# A nanobody against 4a-hydroxytetrahydrobiopterin dehydratase

The nanobody covered a largely helical surface of a eukaryotic 4a-hydroxytetrahydrobiopterin dehydratase, where an exposed hydrophobic patch lay among acidic side chains. All structures and outcomes here were predicted computationally, and none was tested by experiment.

Target: CGRDTPLLPADVVAARLPFLPDWALSDDGKAISRSFVAKNWGAAMAFINAASEVCEDEGHHPDLHLTNWRDVRVVLSTHAVGGLTLPDLVLAAKLDTVEVE

Starting nanobody: QVQLVESGGGSAQPGGSLRLSCAVSGSSSSVVILGWFRQAPGKQRELVARIIRTNGRINYADSVKGRFTISRDNGWNTVYLQSNSLKPEDSAVYYCNVMEAPRGKSDMYFYWGQGTQVTVSS

The two are predicted to dock like this:
């Protein structure tokens, strides 16, 4: 995602979020996040490793948080422009295809 | 280009059932999410159910949980919505939709059918 990637208007984001029901918009509207509790440590790590492959293929990377040994949180935002861009939503949709146990 | 044709709509009595079908043609491996939305007069289009192609994960709107079931054939050429325990509030035009997210591109494409009417008598 380059510095020429435009910020998505708030109404465009709102119109597309229903297609991403596991993802929540941040209070400031600048990020989306998805959280889940994996079955165990191994399942959390399996998700993170598979998600890493998707992110590398897309050339776009979220913040990934693994806490409490199996609590996973994924946060997408485009730091270069200070908010949400189309690549954030595309990656969210593609990350929805990664298995979670 | 993906094309979607809904069928199976019609009239039902409260407590009845309808099975909606969506024929999907022209799709590719870039299809990620398939689902059903509905729109009642004067209301915004709302998600009813979606299914993720690669792993089968399903989400339902709270208003239909336990009553509606999304499914598909093995080839993803048809997506179904089994709509049980119908209520007058379920009356709406039901739309099949598909989202494509092509590999290596930062684009999303949304395809919609023309819709099929479901009317549940009061």
């Amino acid at each position: 995602c380059g510095r020429d990637t435009p910020l998505l208007p708030a109404d465009v984001v709102a119109a597309r979020l229903p297609f991403l029901p596991d993802w929540a918009l941040s209070d400031d509207g600048k990020a989306i996040s998805r959280s889940f509790v994996a079955k165990n440590w191994g399942a959390a790590m399996a998700f993170i490793n598979a998600a890493s492959e998707v992110c590398e293929d897309e050339g776009h990377h979220p913040d990934l948080h693994l806490t409490n040994w199996r609590d996973v949180r994924v946060v997408l935002s485009t730091h270069a422009v200070g908010g949400l861009t189309l690549p954030d939503l595309v990656l969210a949709a593609k990350l929805d295809t990664v298995e979670v146990e | 280009q993906v094309q979607l044709v809904e069928s199976g709509g019609g009239s039902a009595q409260p407590g009845g059932s309808l099975r909606l079908s969506c024929a999907v043609s022209g799709s590719s491996s870039s299809v990620v999410i398939l689902g059903w939305f509905r729109q009642a007069p004067g209301k915004q289009r709302e998600l009813v159910a979606r299914i993720i192609r690669t792993n089968g994960r399903i989400n339902y709107a709270d208003s239909v949980k336990g009553r509606f079931t999304i499914s598909r054939d093995n080839g993803w050429n048809t997506v179904y919505l089994q709509s049980n325990s119908l209520k007058p509030e379920d009356s709406a035009v039901y739309y099949c939709n598909v989202m494509e997210a092509p590999r290596g591109k930062s684009d999303m494409y949304f395809y919609w059918g023309q819709g099929t009417q479901v009317t549940v008598s009061s």

Numbering runs sequentially along each chain rather than by an antibody scheme. The binder's framework lay against target Pro18, Phe19 and Pro21. CDR2 reached target Asp22 and the stretch from Asp96 to Glu99, while CDR3 ran along the Leu86 to Lys94 helix and out to Asp57. Each candidate carried replacements in the binder and was compared with the parent sequence, the best design up to that point.

## CDR2 and CDR3 along the target's C-terminal region

The first candidate was p.Ile52Val/p.Lys105Glu/p.Asp107Thr. Ile52 had rested on target Asp96 and Thr97, while the two CDR3 residues only grazed the target near Val90. Predicted binding was essentially unchanged. Val52 kept both contacts, Thr107 remained peripheral, and Glu105 hydrogen-bonded to target Lys94 through its backbone, which requires no particular side chain.

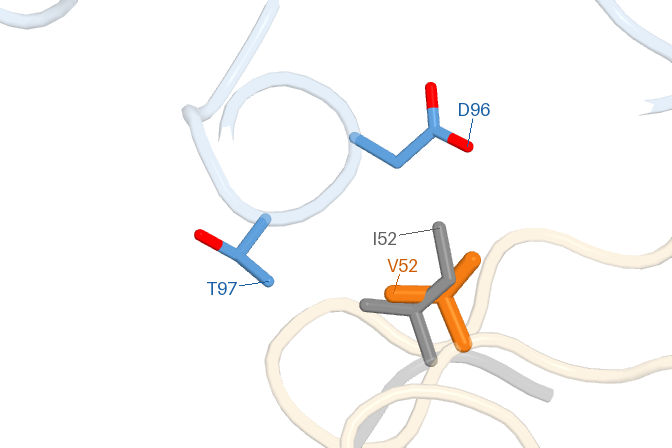
The p.Ile52Val replacement beside target Asp96 and Thr97, with the old side chain gray, the new one orange and target residues blue. Dashes in these pictures mark polar contacts in a single prediction; the text goes by what most predictions agree on, which may be fewer bonds.

In p.Thr54Ser/p.Asn55Tyr, the original CDR2 residues had hydrogen-bonded to the target backbone, Thr54 at Thr97 and Asn55 at Asp96. The modelled interaction stayed about level. Ser54 preserved its bond, and Tyr55 lay across target Thr97, Val98 and Glu99, perhaps making up in packing for the bond it gave up.

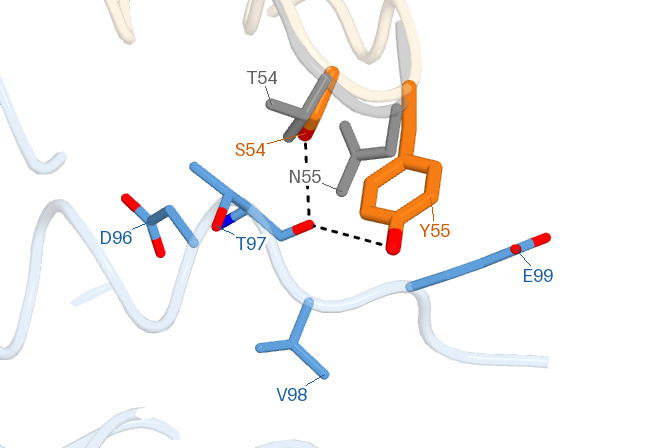
The p.Thr54Ser/p.Asn55Tyr replacements with target Asp96 to Glu99.

The candidate p.Ala101Gly/p.Pro102Val/p.Met108Tyr altered two CDR3 residues touching target Lys94 and a methionine lying on target Leu86, Leu89 and Val90. It made little difference to predicted binding. Tyr108 found no stable partner, but binder Tyr109 reached target Val90, and both Gly101 and Val102 made backbone bonds to target Lys94. The loop seemed able to compensate by rearranging.

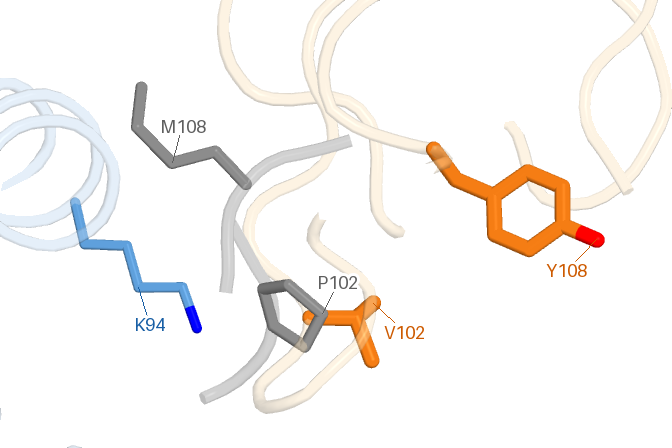
The p.Pro102Val/p.Met108Tyr replacements and target Lys94, with the old binder overlaid on the new pose.

With p.Ile52Val/p.Thr54Ser, two residues lying against target Thr97 were shortened together. Predicted binding held steady. Val52 lost regular contact, and Ser54 touched target Thr97 without a hydrogen bond, suggesting that these particular contacts contributed modestly.

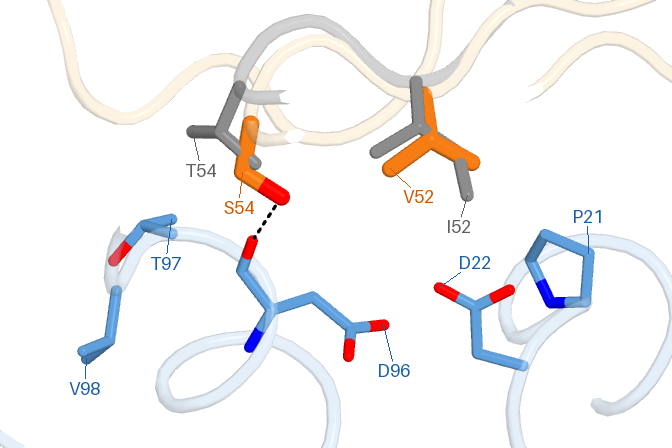
The p.Ile52Val/p.Thr54Ser replacements near target Asp96 and Thr97, with the old binder overlaid on the new pose.

## The aspartate pair and its neighbors

Before p.Arg50Trp/p.Asn59Lys, Arg50 had formed salt bridges with target Asp22 and Asp96, Asn59 had hydrogen-bonded to Asp22, and both had touched target Pro21. The modelled interaction was comparable to that of the parent sequence. The salt bridges and hydrogen bond disappeared, but Trp50 lay on target Pro21 and binder Met99 gained contact with target Phe19. Aromatic rings pack well against proline, which may have offset the loss.

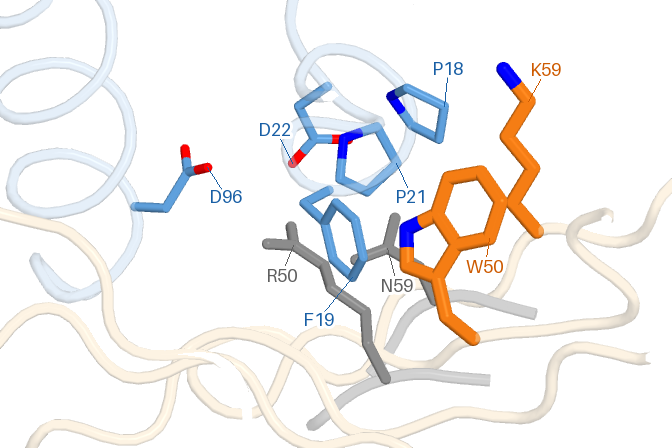
The p.Arg50Trp/p.Asn59Lys replacements near target Pro21, Asp22 and Asp96.

Next came p.Ile52Tyr/p.Ser106Thr, at residues that had touched target Asp96 and Thr97, and target Pro87, respectively. Predicted binding was much weaker, and the binder could not be placed reliably. Since valine had been tolerated at position 52, crowding by the larger tyrosine was plausible, although Thr106 could not be excluded.

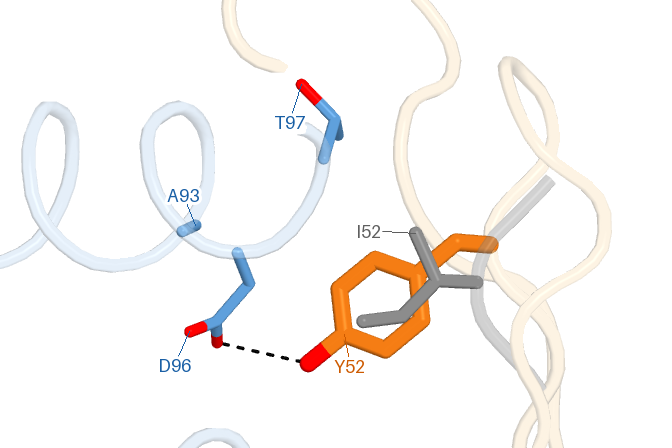
The p.Ile52Tyr replacement with target Ala93, Asp96 and Thr97.

## The interface rim and CDR1

In p.Arg53Ser/p.Asp107Val, Arg53 had made no lasting contact and Asp107 had only brushed target Leu86 and Val90. The modelled interaction got stronger, and this candidate became the parent sequence. Neither new residue engaged the target more closely, so the contacts did not explain the gain. Removing a charge beside a hydrophobic surface might have helped, though threonine at 107 had brought no evident benefit.

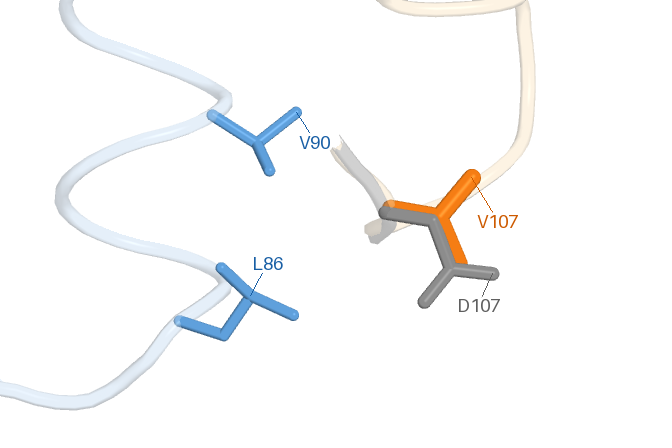
The p.Asp107Val replacement beside target Leu86 and Val90.

The candidate p.Ile33Gln/p.Asn55Tyr changed a CDR1 isoleucine that skimmed target Phe19 and an asparagine then bonded to the target backbone at Asp96 and Thr97. Predicted binding was much stronger, and both replacements were carried forward. Gln33 hydrogen-bonded to the backbone of target Phe19, something isoleucine's side chain cannot do. Tyr55 covered target Thr97 to Glu99 and bonded to the Val98 backbone, while binder Val32 and Thr54 gained contacts with Thr97. Because Tyr55 had earlier appeared without a gain, Gln33 was an attractive but unproven explanation.

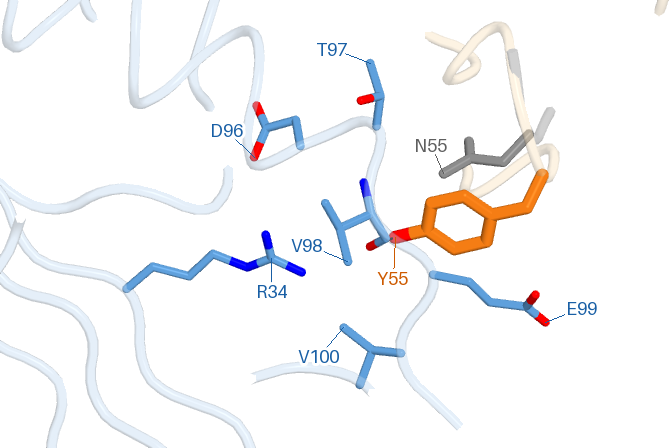
The p.Asn55Tyr replacement with target Arg34 and Asp96 to Val100.

## Charged contacts in CDR2 and CDR3

The replacements p.Arg50Lys/p.Ile52His involved the arginine bridging target Asp22 and Asp96 and the isoleucine resting on Asp96. The modelled interaction got far weaker. Lys50 bonded to the backbone of target Phe19 and made neither salt bridge, although binder Arg57 picked up target Asp96. His52 still touched Asp96, but Thr54 and Tyr55 lost their bonds to the target backbone. Lysine probably could not span two carboxylates as arginine's broad guanidinium group had, and histidine may also have disturbed CDR2.

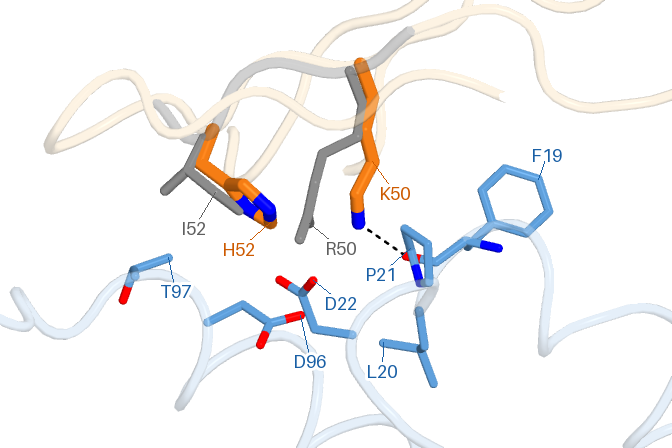
The p.Arg50Lys/p.Ile52His replacements near target Phe19, Pro21, Asp22 and Asp96.

In p.Arg50Lys/p.Pro102Thr/p.Lys105Tyr, the same bridging arginine was changed along with two residues whose backbones bonded to target Lys94. Predicted binding was again far weaker. No dependable arrangement of the complex emerged. The shared Lys50 drew suspicion, but it was never tested alone.

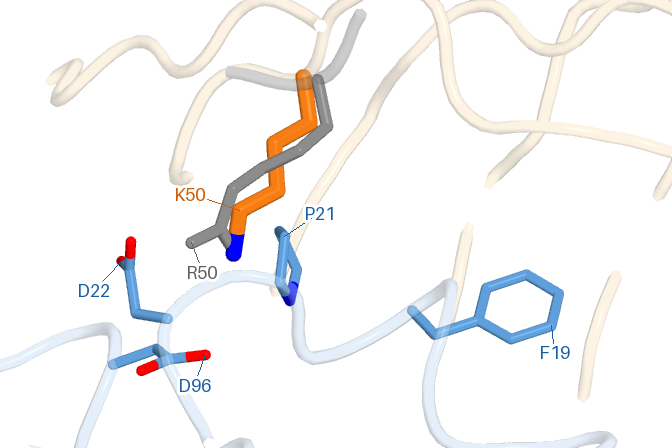
The p.Arg50Lys replacement with target Phe19, Pro21, Asp22 and Asp96.

The candidate p.Arg50Ser/p.Arg103Gln exchanged both that arginine and the CDR3 arginine paired with target Asp57. Here the modelled interaction got weaker. Ser50 hardly reached target Pro21, Gln103 hydrogen-bonded to target Asp57, and binder Arg57 again took up target Asp96. Serine offered neither arginine's charge nor tryptophan's packing surface, a possible cause alongside the lost CDR3 salt bridge.

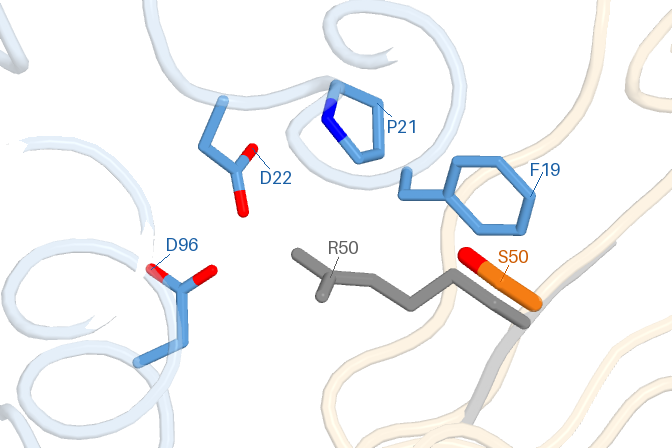
The p.Arg50Ser replacement with target Phe19, Pro21, Asp22 and Asp96.

Target Asp22 was the shared partner of the residues changed in p.Arg57Leu/p.Asn59Glu, forming a salt bridge with Arg57 and a hydrogen bond with Asn59. Predicted binding was substantially weaker, with no trustworthy placement of the binder. Removing a positive charge and adding a negative one beside an aspartate probably turned attraction into repulsion.

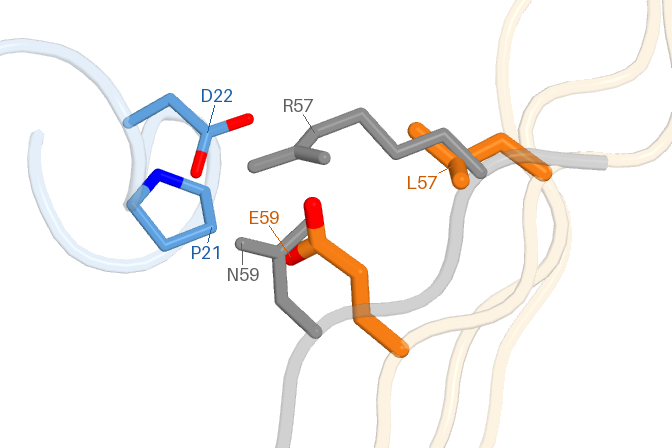
The p.Arg57Leu/p.Asn59Glu replacements with target Pro21 and Asp22.

In p.Gln33Leu/p.Arg103Asn, Gln33 had bonded to the backbone of target Phe19 and Arg103 had paired with target Asp57. The modelled interaction weakened sharply. Leu33 packed against Phe19 without a hydrogen bond, and Asn103 only grazed target Glu58 and Lys94. The result fitted a role for the glutamine's amide, although two polar contacts had been lost at once.

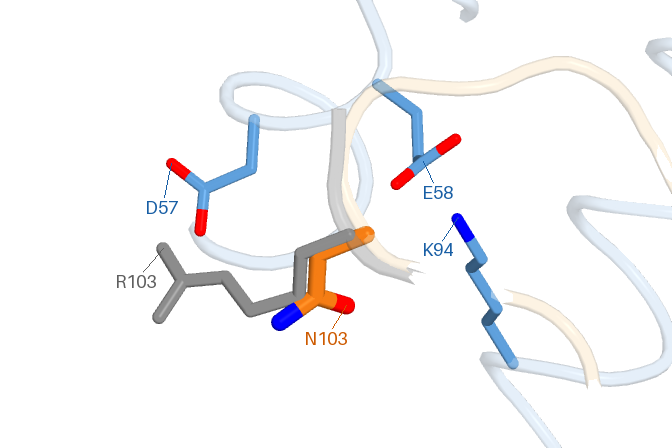
The p.Arg103Asn replacement with target Asp57, Glu58 and Lys94.

## The loop after Thr97 and the edge near Asp57

The candidate p.Ile52Val/p.Tyr55Asn/p.Lys105Glu changed residues contacting target Asp96, Thr97 to Glu99, and Lys94, respectively. Predicted binding scarcely moved. Val52 touched target Thr97, Asn55 bonded to the target's Asp96 backbone, and Glu105 kept the backbone bond to Lys94. Binder Arg57 also engaged target Asp96. That tyrosine could be given up here pointed further toward Gln33 as a source of the earlier gain.

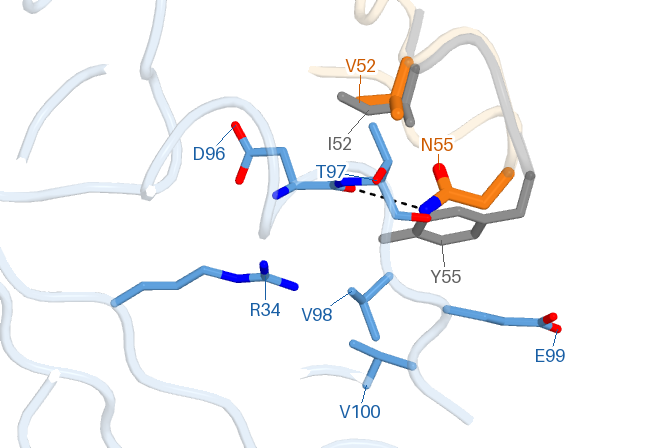
The p.Ile52Val/p.Tyr55Asn replacements with target Arg34 and Asp96 to Val100.

Before p.Tyr55Trp/p.Arg103Phe/p.Gly104Leu, Tyr55 had covered target Thr97 to Glu99, Arg103 had paired with target Asp57, and Gly104 had lightly touched target Glu58 and Lys94. Predicted binding was stronger, making this the new parent sequence. Trp55 extended the packing to target Val100 and bonded to the backbone at both Asp96 and Val98. Phe103 lay against target Asp57, while Leu104 stayed marginal. Tryptophan's larger ring and NH donor plausibly suited the exposed loop, though its share was not isolated. The salt bridge at 103 was evidently dispensable in this setting.

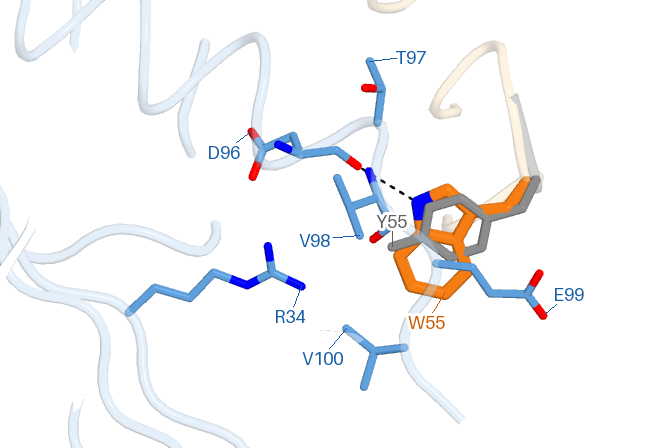
The p.Tyr55Trp replacement with target Arg34 and Asp96 to Val100.

With p.Trp55Tyr/p.Phe103Ala, the rings lying on that target loop and on target Asp57 were both changed. The modelled interaction got weaker. Tyr55 lacked the contact with target Val100 and the bond to Asp96, and Ala103 merely brushed target Lys94. Leu104 was still present, so at least one of the two replaced aromatic residues appeared to matter.

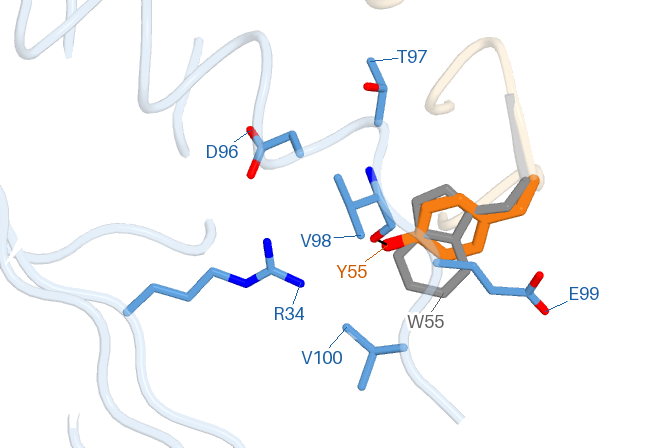
The p.Trp55Tyr replacement with target Arg34 and Asp96 to Val100.

In p.Thr54Ala/p.Ser106Asp, Thr54 had bonded to the backbone of target Thr97, while Ser106 had sat loosely near target Glu58 and Pro87. There was no appreciable change in predicted binding. Ala54 kept only its packing, and Trp55 lost its bond to target Val98. Asp106 touched target Pro87 but approached the like-charged Glu58, to which binder Leu104 gained a backbone bond. Small gains and losses may have cancelled.

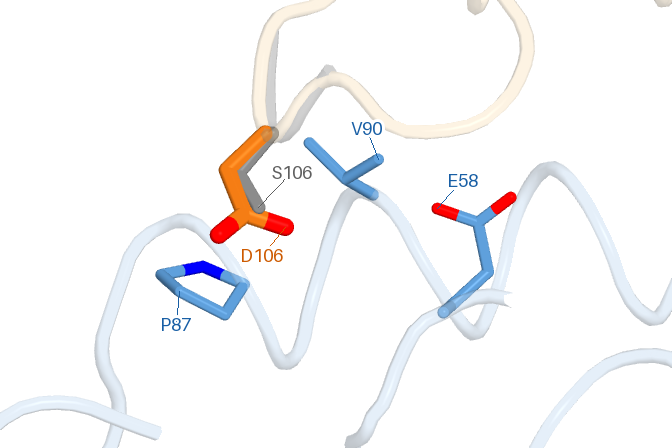
The p.Ser106Asp replacement with target Glu58, Pro87 and Val90.

## The assembled interface

The best design overall carried p.Ile33Gln/p.Arg53Ser/p.Asn55Trp/p.Arg103Phe/p.Gly104Leu/p.Asp107Val. Its interface was modelled with confidence, and its predicted binding was much stronger than that of the starting nanobody.

Final nanobody: QVQLVESGGGSAQPGGSLRLSCAVSGSSSSVVQLGWFRQAPGKQRELVARIISTWGRINYADSVKGRFTISRDNGWNTVYLQSNSLKPEDSAVYYCNVMEAPFLKSVMYFYWGQGTQVTVSS

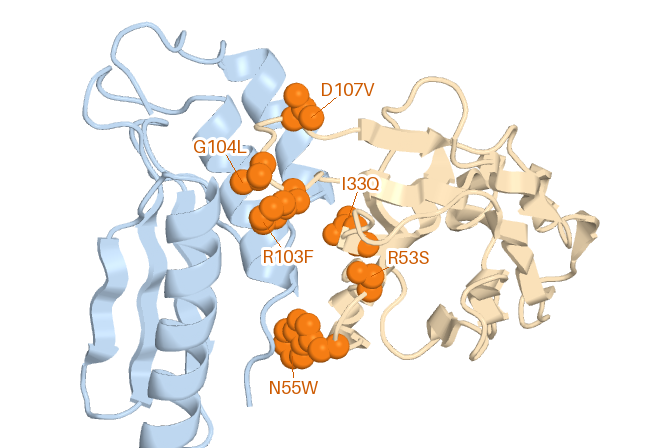
The whole final complex, with the target pale blue, the binder pale orange and side chains that differ from the start as orange spheres.

## What this surface asked of a binder

The predictions favored a hydrophobic cover for target Phe19, supplied by binder Phe37, Met99, Phe110 and Trp112, although only position 33 among the residues facing Phe19 was varied. There they favored glutamine, which could hydrogen-bond to the target backbone. Around target Asp22 and Asp96, they favored arginine at binder positions 50 and 57 and a neutral hydrogen-bonding residue at 59. Tryptophan at 50 was tolerated alongside Lys59 in the starting background.

The favored design also had a compact aliphatic residue at 52, tryptophan at 55 against the target's Thr97 to Val100 stretch, and phenylalanine at 103 against target Asp57. It included uncharged residues at 53 and 107, for reasons that remained unclear. Position 54 accepted small side chains, and CDR3 held target Lys94 through backbone bonds that survived several replacements.

The combinations to avoid, on these predictions, included lysine or serine at 50, bulky rings at 52, leucine at 57 with glutamate at 59, and leucine at 33 with asparagine at 103. Because replacements always came in groups, these preferences were better supported as combinations than as rules for single residues.